User: The target is a bacterial CENP-V/GFA domain-containing protein.

Target sequence: MRTGKIIDIHCRCGYKLFRYFKAGKGRLLKCLISRLTDDFVGLTGAETFSRPMCPQCGKELGIIMMIHGEPALKLNQGTIESIRL

Starting nanobody, numbered sequentially like the target: EVQLVESGGGVVQPGRSLRLSCAASGFTLKLPNMHWVRQAPGKGLEWIGNIYGNGKTNYNPSLKSLVTISRDDSTNTLYLQMNSLRAEDTAIYYCARGPLYRGTSNYYAYFDYWGKGTLVTVSS

Backbone model:
Amino acid sequence: MRTGKIIDIHCRCGYKLFRYFKAGKGRLLKCLISRLTDDFVGLTGAETFSRPMCPQCGKELGIIMMIHGEPALKLNQGTIESIRL
Amino acid sequence: EVQLVESGGGVVQPGRSLRLSCAASGFTLKLPNMHWVRQAPGKGLEWIGNIYGNGKTNYNPSLKSLVTISRDDSTNTLYLQMNSLRAEDTAIYYCARGPLYRGTSNYYAYFDYWGKGTLVTVSS
């Protein structure tokens, strides 16, 4: 049984940041790093509480935090767009 | 194959200016975040600045008035302009590729490709 969809996450400047397996419905607020399928930012292994920047425009993408023992990117909604495949 | 090759180093007198080049191959400089870093004799690495894909730059505050980073997309070449050079600017200068994070001082752990460096010696 499929429980999610693959989506592309873009900066509002147009830069493709990563591809993500979105397990649920509803607004995407946080991205578990383990669910990234492509990573054009360099999020894998990022330090907790660091703030990754968009490689194209330099806007802050969010903050790395631990959620139920896993690293996740808490998204800056003002910087992020998602595009379904 | 990704390669970064710095050039333009050498011996210069104090007060002079120098422009370093970083020729990139195997990727387009515009896509990733690019950095200049230096290492003075007996010292640790010092981040100089970066350039984002859209051309926006960010500098180490202690060096901001002395340096300018630019990029020529047509030649896939990154530049570091340094002005008013002093003896303490003697260092090996590297270009590097990798992400930029705020809220950490551990920038270098994430840079995936580095040039071999070019030596700048500022001596009277």
């Amino acid at each position: 049984m499929r429980t999610g969809k693959i989506i592309d996450i873009h900066c509002r400047c147009g830069y493709k940041l990563f591809r993500y397996f979105k397990a649920g419905k509803g607004r995407l607020l946080k991205c578990l790093i383990s669910r990234l399928t492509d990573d054009f930012v360099g999020l894998t292994g990022a330090e907790t509480f660091s703030r990754p920047m968009c490689p194209q425009c330099g806007k802050e993408l969010g903050i790395i935090m631990m959620i139920h023992g896993e690293p996740a990117l808490k998204l800056n909604q003002g910087t992020i767009e998602s595009i379904r495949l | 194959e990704v390669q970064l090759v710095e050039s333009g180093g050498g011996v210069v007198q104090p007060g002079r200016s120098l422009r370093l080049s970083c020729a990139a191959s195997g990727f387009t400089l515009k896509l990733p975040n690019m950095h200049w870093v230096r290492q003075a004799p007996g010292k640790g690495l010092e981040w100089i600045g970066n350039i984002y894909g859209n051309g926006k730059t960010n500098y180490n505050p202690s060096l901001k008035s002395l340096v300018t980073i630019s990029r020529d997309d047509s030649t896939n070449t990154l530049y570091l302009q340094m002005n008013s050079l002093r003896a303490e600017d003697t260092a090996i200068y590297y270009c590097a590729r990798g992400p930029l994070y705020r809220g950490t001082s551990n920038y270098y752990a994430y840079f995936d490709y580095w040039g071999k460096g070019t030596l700048v010696t500022v001596s009277s």

All structures and binding effects here are inferred by computation, not observed. Should I expect the binder edit Gly53Ile to leave binding intact, or change it?

Model: Change it, much for the worse, in the prediction. Gly53 in CDR2 makes backbone hydrogen bonds with target Pro55 and Gln56. With isoleucine, no reliable pose emerges, perhaps because such a close approach leaves no room for a branched side chain. The starting design remains the incumbent, the best so far.

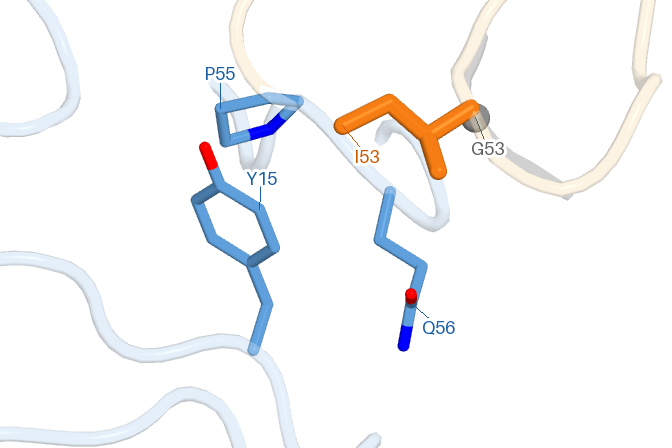
Gly53Ile beside target Tyr15, Pro55 and Gln56, with the old residue gray, the new orange and the target blue. Dashes in these pictures mark polar contacts in a single prediction; only those that persist from model to model count as bonds in the text.

User: Say we engineered Leu100Tyr into the binder. Gain, loss, or no real change?

Model: A large predicted loss, so leucine stays. Leu100 in CDR3 pairs its backbone with target Met53, whereas the variant cannot be placed confidently. A rigid ring may disturb that pairing.

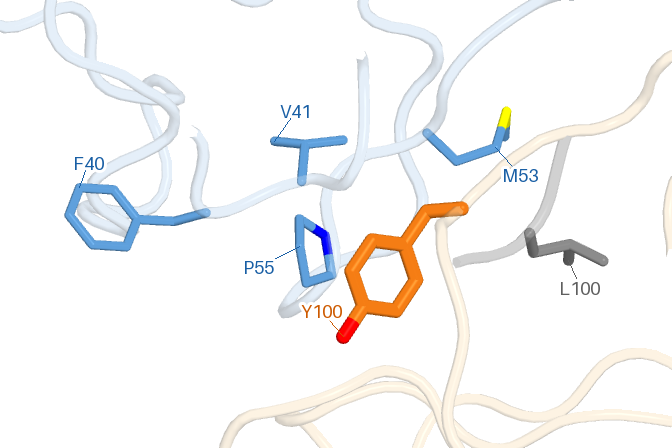
Leu100Tyr near target Phe40, Val41, Met53 and Pro55.

User: What does Arg102Leu do to binding?

Model: It sharply weakens predicted binding and is dropped. Arg102 in CDR3 bonds backbone to backbone with target Arg51 and lies against Arg51 and Met53. Leucine leaves the pose uncertain, possibly because a shorter, branched chain fits poorly along them.

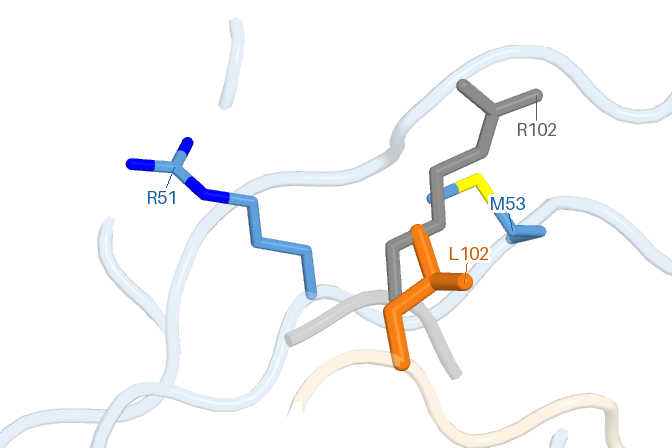
Arg102Leu laid onto the earlier design's pose, with target Arg51 and Met53.

User: Predict the direction in which Tyr101Phe shifts affinity.

Model: Upward; affinity is expected to rise. Either ring at this CDR3 position nestles against target Ala46, Ser50, Arg51 and Pro52, but phenylalanine gives up a hydrogen bond to the target's Gly42 backbone. That bond may not repay the cost of stripping water from the hydroxyl. Phe101 joins the incumbent.

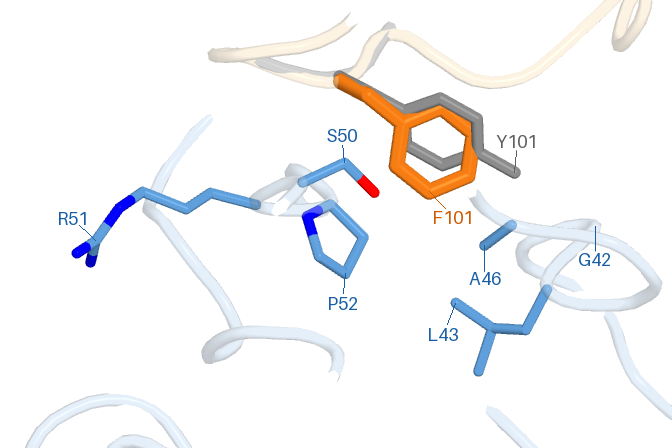
Tyr101Phe among target Gly42, Ala46, Ser50, Arg51 and Pro52.

User: Should I expect Asn33Leu/Leu100Met to leave binding intact, or change it?

Model: Change it, for the better, as modelled. Met100 keeps the backbone bond to target Met53 and adds packing against it, while Leu33 in CDR1 only grazes target Pro55, where asparagine rested. Binder Leu31 gains a backbone hydrogen bond to target Tyr15, and binder Tyr52 reaches target Cys54 and Gln56. Both edits carry forward, though this step cannot divide the credit.

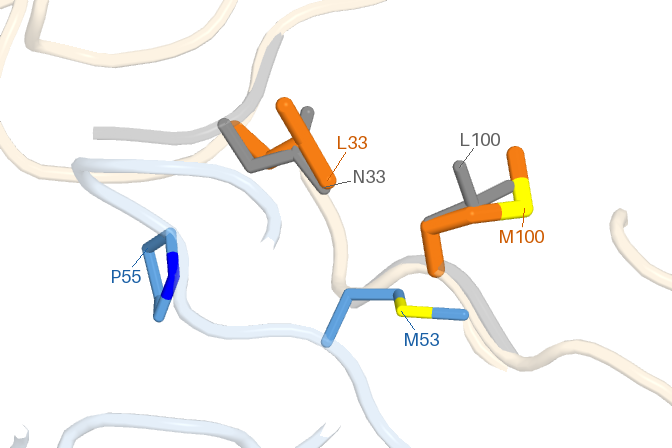
Asn33Leu/Leu100Met with target Met53 and Pro55.

User: Say we introduced Leu33Ile. Gain, loss, or no real change?

Model: A computed gain. Isoleucine settles against target Pro55, which leucine hardly reaches, so branching nearer the backbone seems to suit that nonpolar ring. Binder Tyr52 also trades target Gln56 for Met53. This becomes the incumbent.

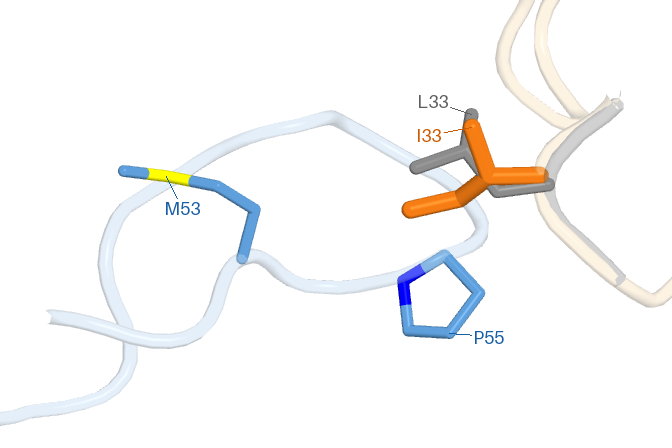
Leu33Ile beside target Met53 and Pro55.

User: What does Gly53Arg do to binding?

Model: It greatly weakens modelled binding. Glycine's backbone bonds to target Pro55 and Gln56 give way to an uncertain pose. Flexible arginine fares like branched isoleucine, suggesting a need for glycine's small size or backbone freedom. Glycine stays.

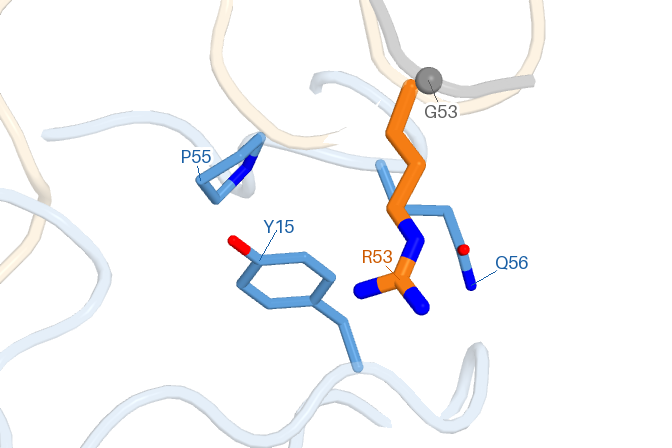
Gly53Arg laid onto the earlier design's pose, with target Tyr15, Pro55 and Gln56.

User: Predict which way Arg102Lys shifts affinity.

Model: Neither way; predicted affinity is about the same. In the incumbent, Arg102 forms a salt bridge with target Glu60. Lysine, also long and positive, preserves this, the backbone bond to target Arg51 and the contact with Met53. Its extra packing on target Arg51 and Glu60 brings no clear benefit, so arginine remains.

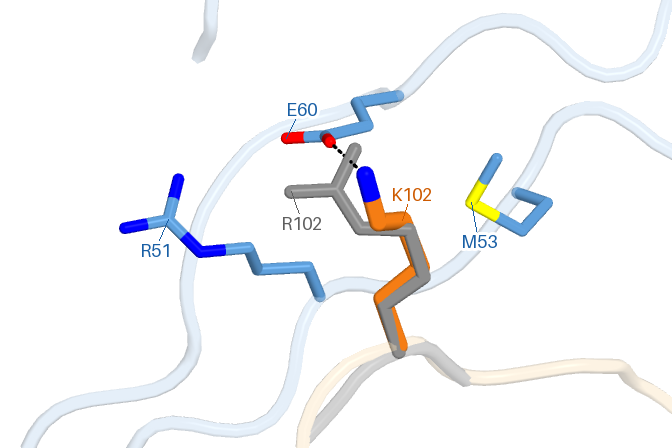
Arg102Lys with target Arg51, Met53 and Glu60.

User: Should I expect Tyr110Lys to leave binding intact, or change it?

Model: Leave it intact, by the prediction. Tyr110 in CDR3 touches target Ala46 and hydrogen-bonds to the Glu47 backbone. Lysine bonds to the target's Thr44 backbone instead, which may compensate, although binder Pro99 loses contact with target Gly42. The incumbent stands.

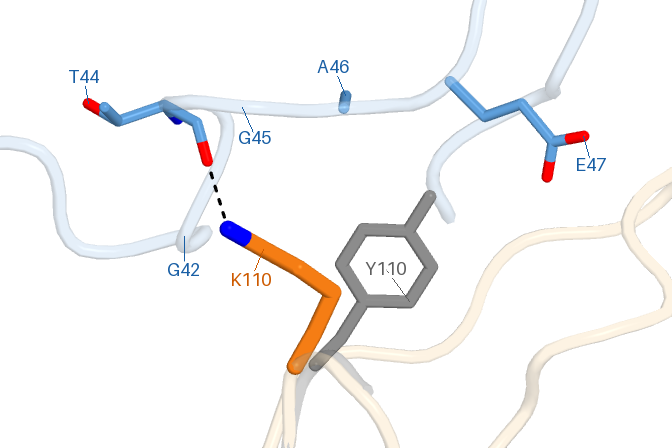
Tyr110Lys along target Gly42, Thr44, Ala46 and Glu47.

User: Say we engineered in Tyr52Arg. Gain, loss, or no real change?

Model: A heavy predicted loss. Tyr52 in CDR2 covers target Met53, Cys54, Pro55 and Gly58, and arginine yields no dependable pose. A charged group probably suits this uncharged patch poorly. Tyrosine is kept.

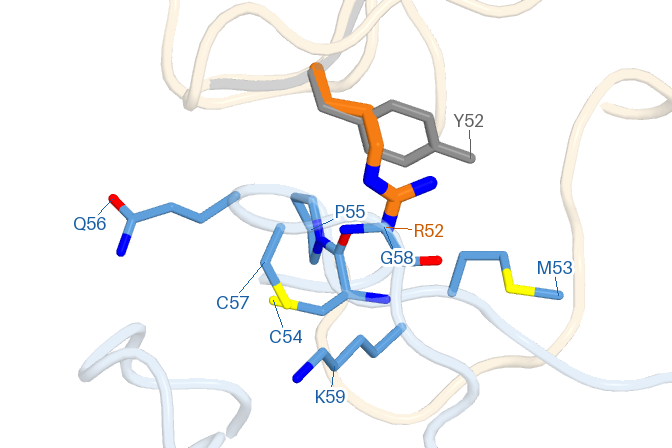
Tyr52Arg laid onto the earlier design's pose, with target Met53 through Lys59.

User: What does Arg102Met do to binding?

Model: Nothing notable; computed binding holds steady. Methionine loses the salt bridge to target Glu60 but keeps the backbone bond and lies along target Arg51 and Met53. Binder Phe101 swaps target Arg51 for Leu43. Given the lysine and leucine steps, a long, flexible chain appears to matter more than charge. The incumbent is unchanged.

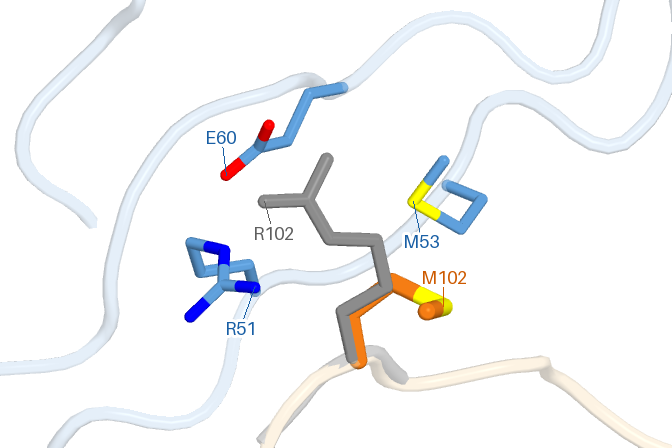
Arg102Met with target Arg51, Met53 and Glu60.

User: Predict the direction in which Ile33Asn shifts affinity.

Model: Downward; affinity is expected to drop. Both residues rest on target Pro55, though binder Tyr52 loses target Cys54. A polar amide is plausibly a poorer partner for proline's ring. Isoleucine stays.

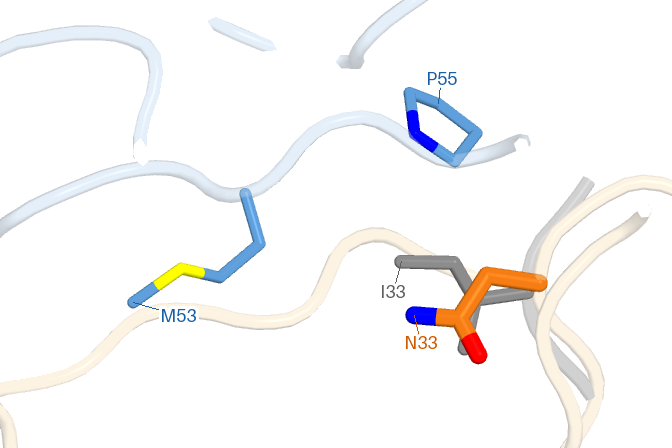
Ile33Asn beside target Met53 and Pro55.

User: Should I expect Tyr52Met to leave binding intact, or change it?

Model: Change it, for the worse, as computed. Methionine holds target Pro55 but gives up Met53, Cys54 and Gly58. Binder Asn54 gains a hydrogen bond to target Gln56, while binder Pro99 leaves target Gly42. A slim nonpolar chain apparently cannot replace the broad ring, so the edit is dropped.

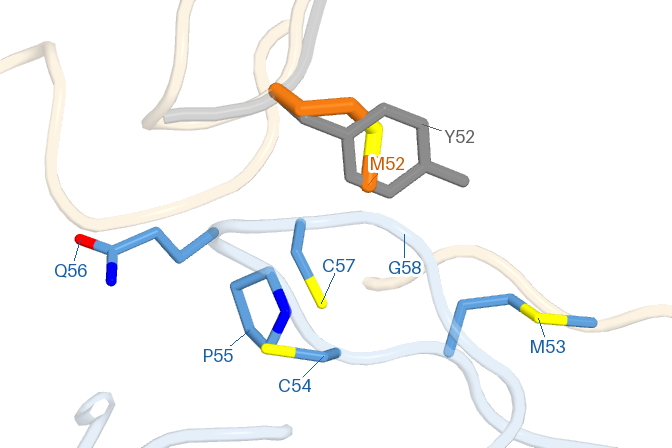
Tyr52Met against target Met53 through Gly58.

User: Say we introduced Ile33Asn/Tyr52Phe. Gain, loss, or no real change?

Model: A modelled loss, and neither edit is kept. Asn33 only brushes target Pro55, while Phe52 retains target Met53, Pro55 and Gly58 but not Cys54. Since Ile33Asn is unfavorable alone, this step does not show whether tyrosine's hydroxyl matters.

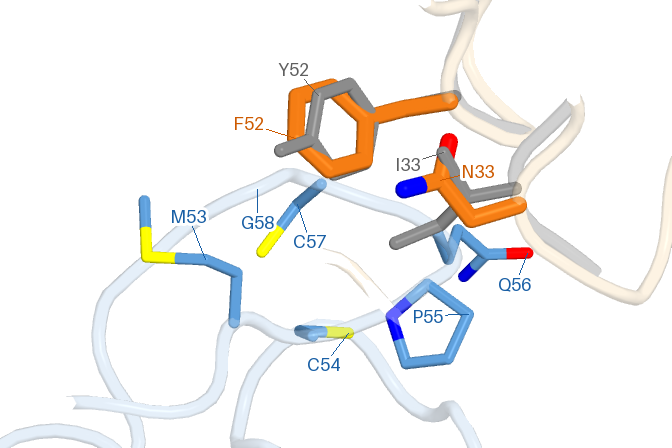
Ile33Asn/Tyr52Phe with target Met53 through Gly58.

User: What does Gly103Ser/Thr104Asn do to binding?

Model: It severely weakens predicted binding. In CDR3, Gly103 skims target Glu47 and Ser50, and Thr104 hydrogen-bonds to that glutamate. The variant has no trustworthy pose. The loop may need glycine's flexibility, but either edit could be responsible, and both are dropped.

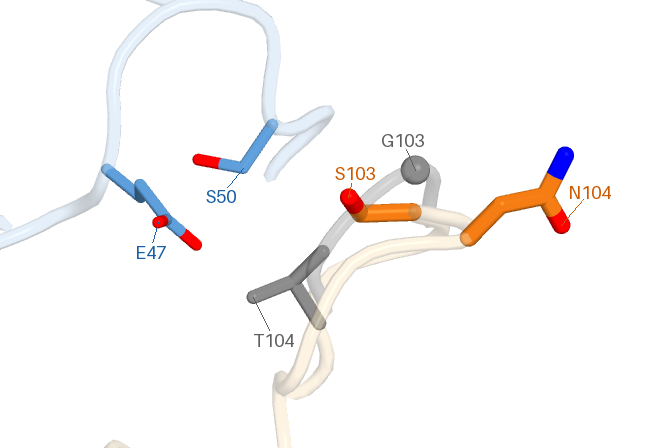
Gly103Ser/Thr104Asn near target Glu47 and Ser50.

User: Predict which way Thr104Val/Ser105Arg shifts affinity.

Model: Neither way; expected affinity is about unchanged. Valine, shaped like threonine, replaces the hydrogen bond to target Glu47 with packing. Arg105 just reaches that glutamate, whereas serine has no steady contact. Binder Tyr110 gains a hydrogen bond to it, perhaps compensating. The incumbent holds.

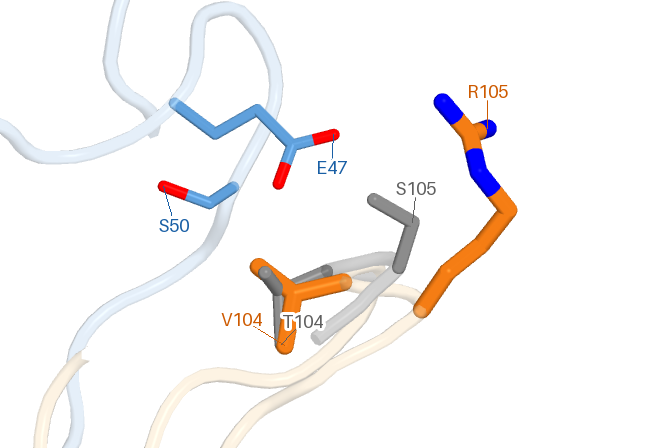
Thr104Val/Ser105Arg near target Glu47 and Ser50.

User: Should I expect Phe101Tyr to leave binding intact, or change it?

Model: Change it, much for the worse, in the prediction. Tyrosine regains its bond to target Gly42 with the same ring contacts, while binder Tyr52 loses target Met53. Burying the hydroxyl again looks costly, though the contacts do not explain so large a drop. Phenylalanine stays.

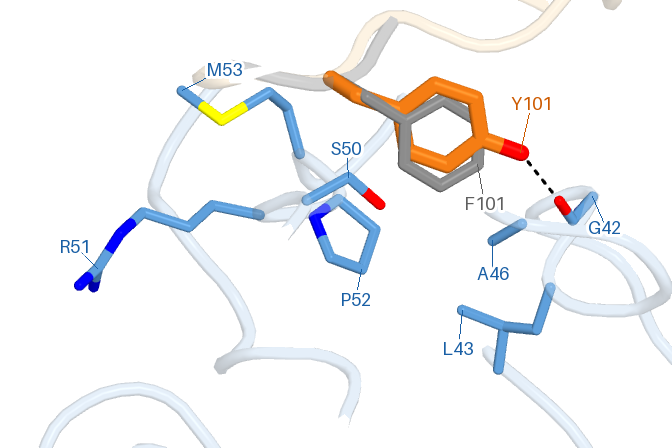
Phe101Tyr among target Gly42, Ala46 and Ser50 through Met53.

User: Which design is best overall?

Model: The incumbent carrying Asn33Ile/Leu100Met/Tyr101Phe, which has a confidently modelled interface and is predicted to bind far better than the start.

Its sequence: EVQLVESGGGVVQPGRSLRLSCAASGFTLKLPIMHWVRQAPGKGLEWIGNIYGNGKTNYNPSLKSLVTISRDDSTNTLYLQMNSLRAEDTAIYYCARGPMFRGTSNYYAYFDYWGKGTLVTVSS

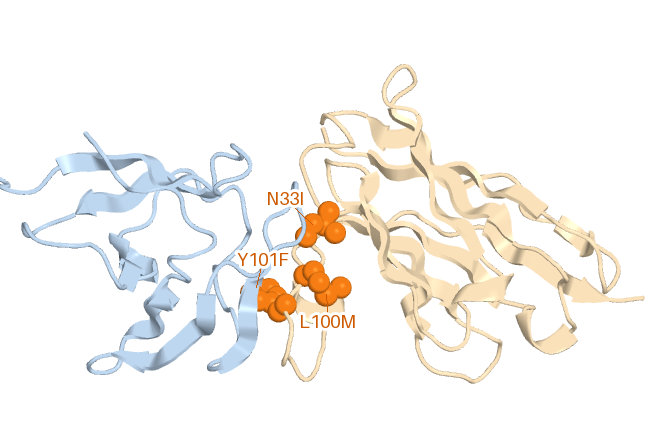
The final complex, target pale blue and binder pale orange, with side chains that differ from the start as orange spheres.

User: What does this target want from a binder?

Model: The predictions favor backbone hydrogen bonds surrounded by nonpolar packing. Binder positions 100 and 102 pair with target Met53 and Arg51, while binder Gly53 and Asn54 hold the target's Pro55 and Gln56 loop.

Around those bonds, they favor isoleucine at binder position 33, a broad aromatic ring at 52, glycine at 53, phenylalanine at 101 and a long, flexible chain at 102, charged or not. Methionine fits at 100, though its benefit is never isolated. Positions 104, 105 and 110 tolerate some change.

They argue against bulk at 53, arginine or methionine at 52, asparagine at 33, tyrosine at 100 or 101, leucine at 102, and the pair Gly103Ser/Thr104Asn.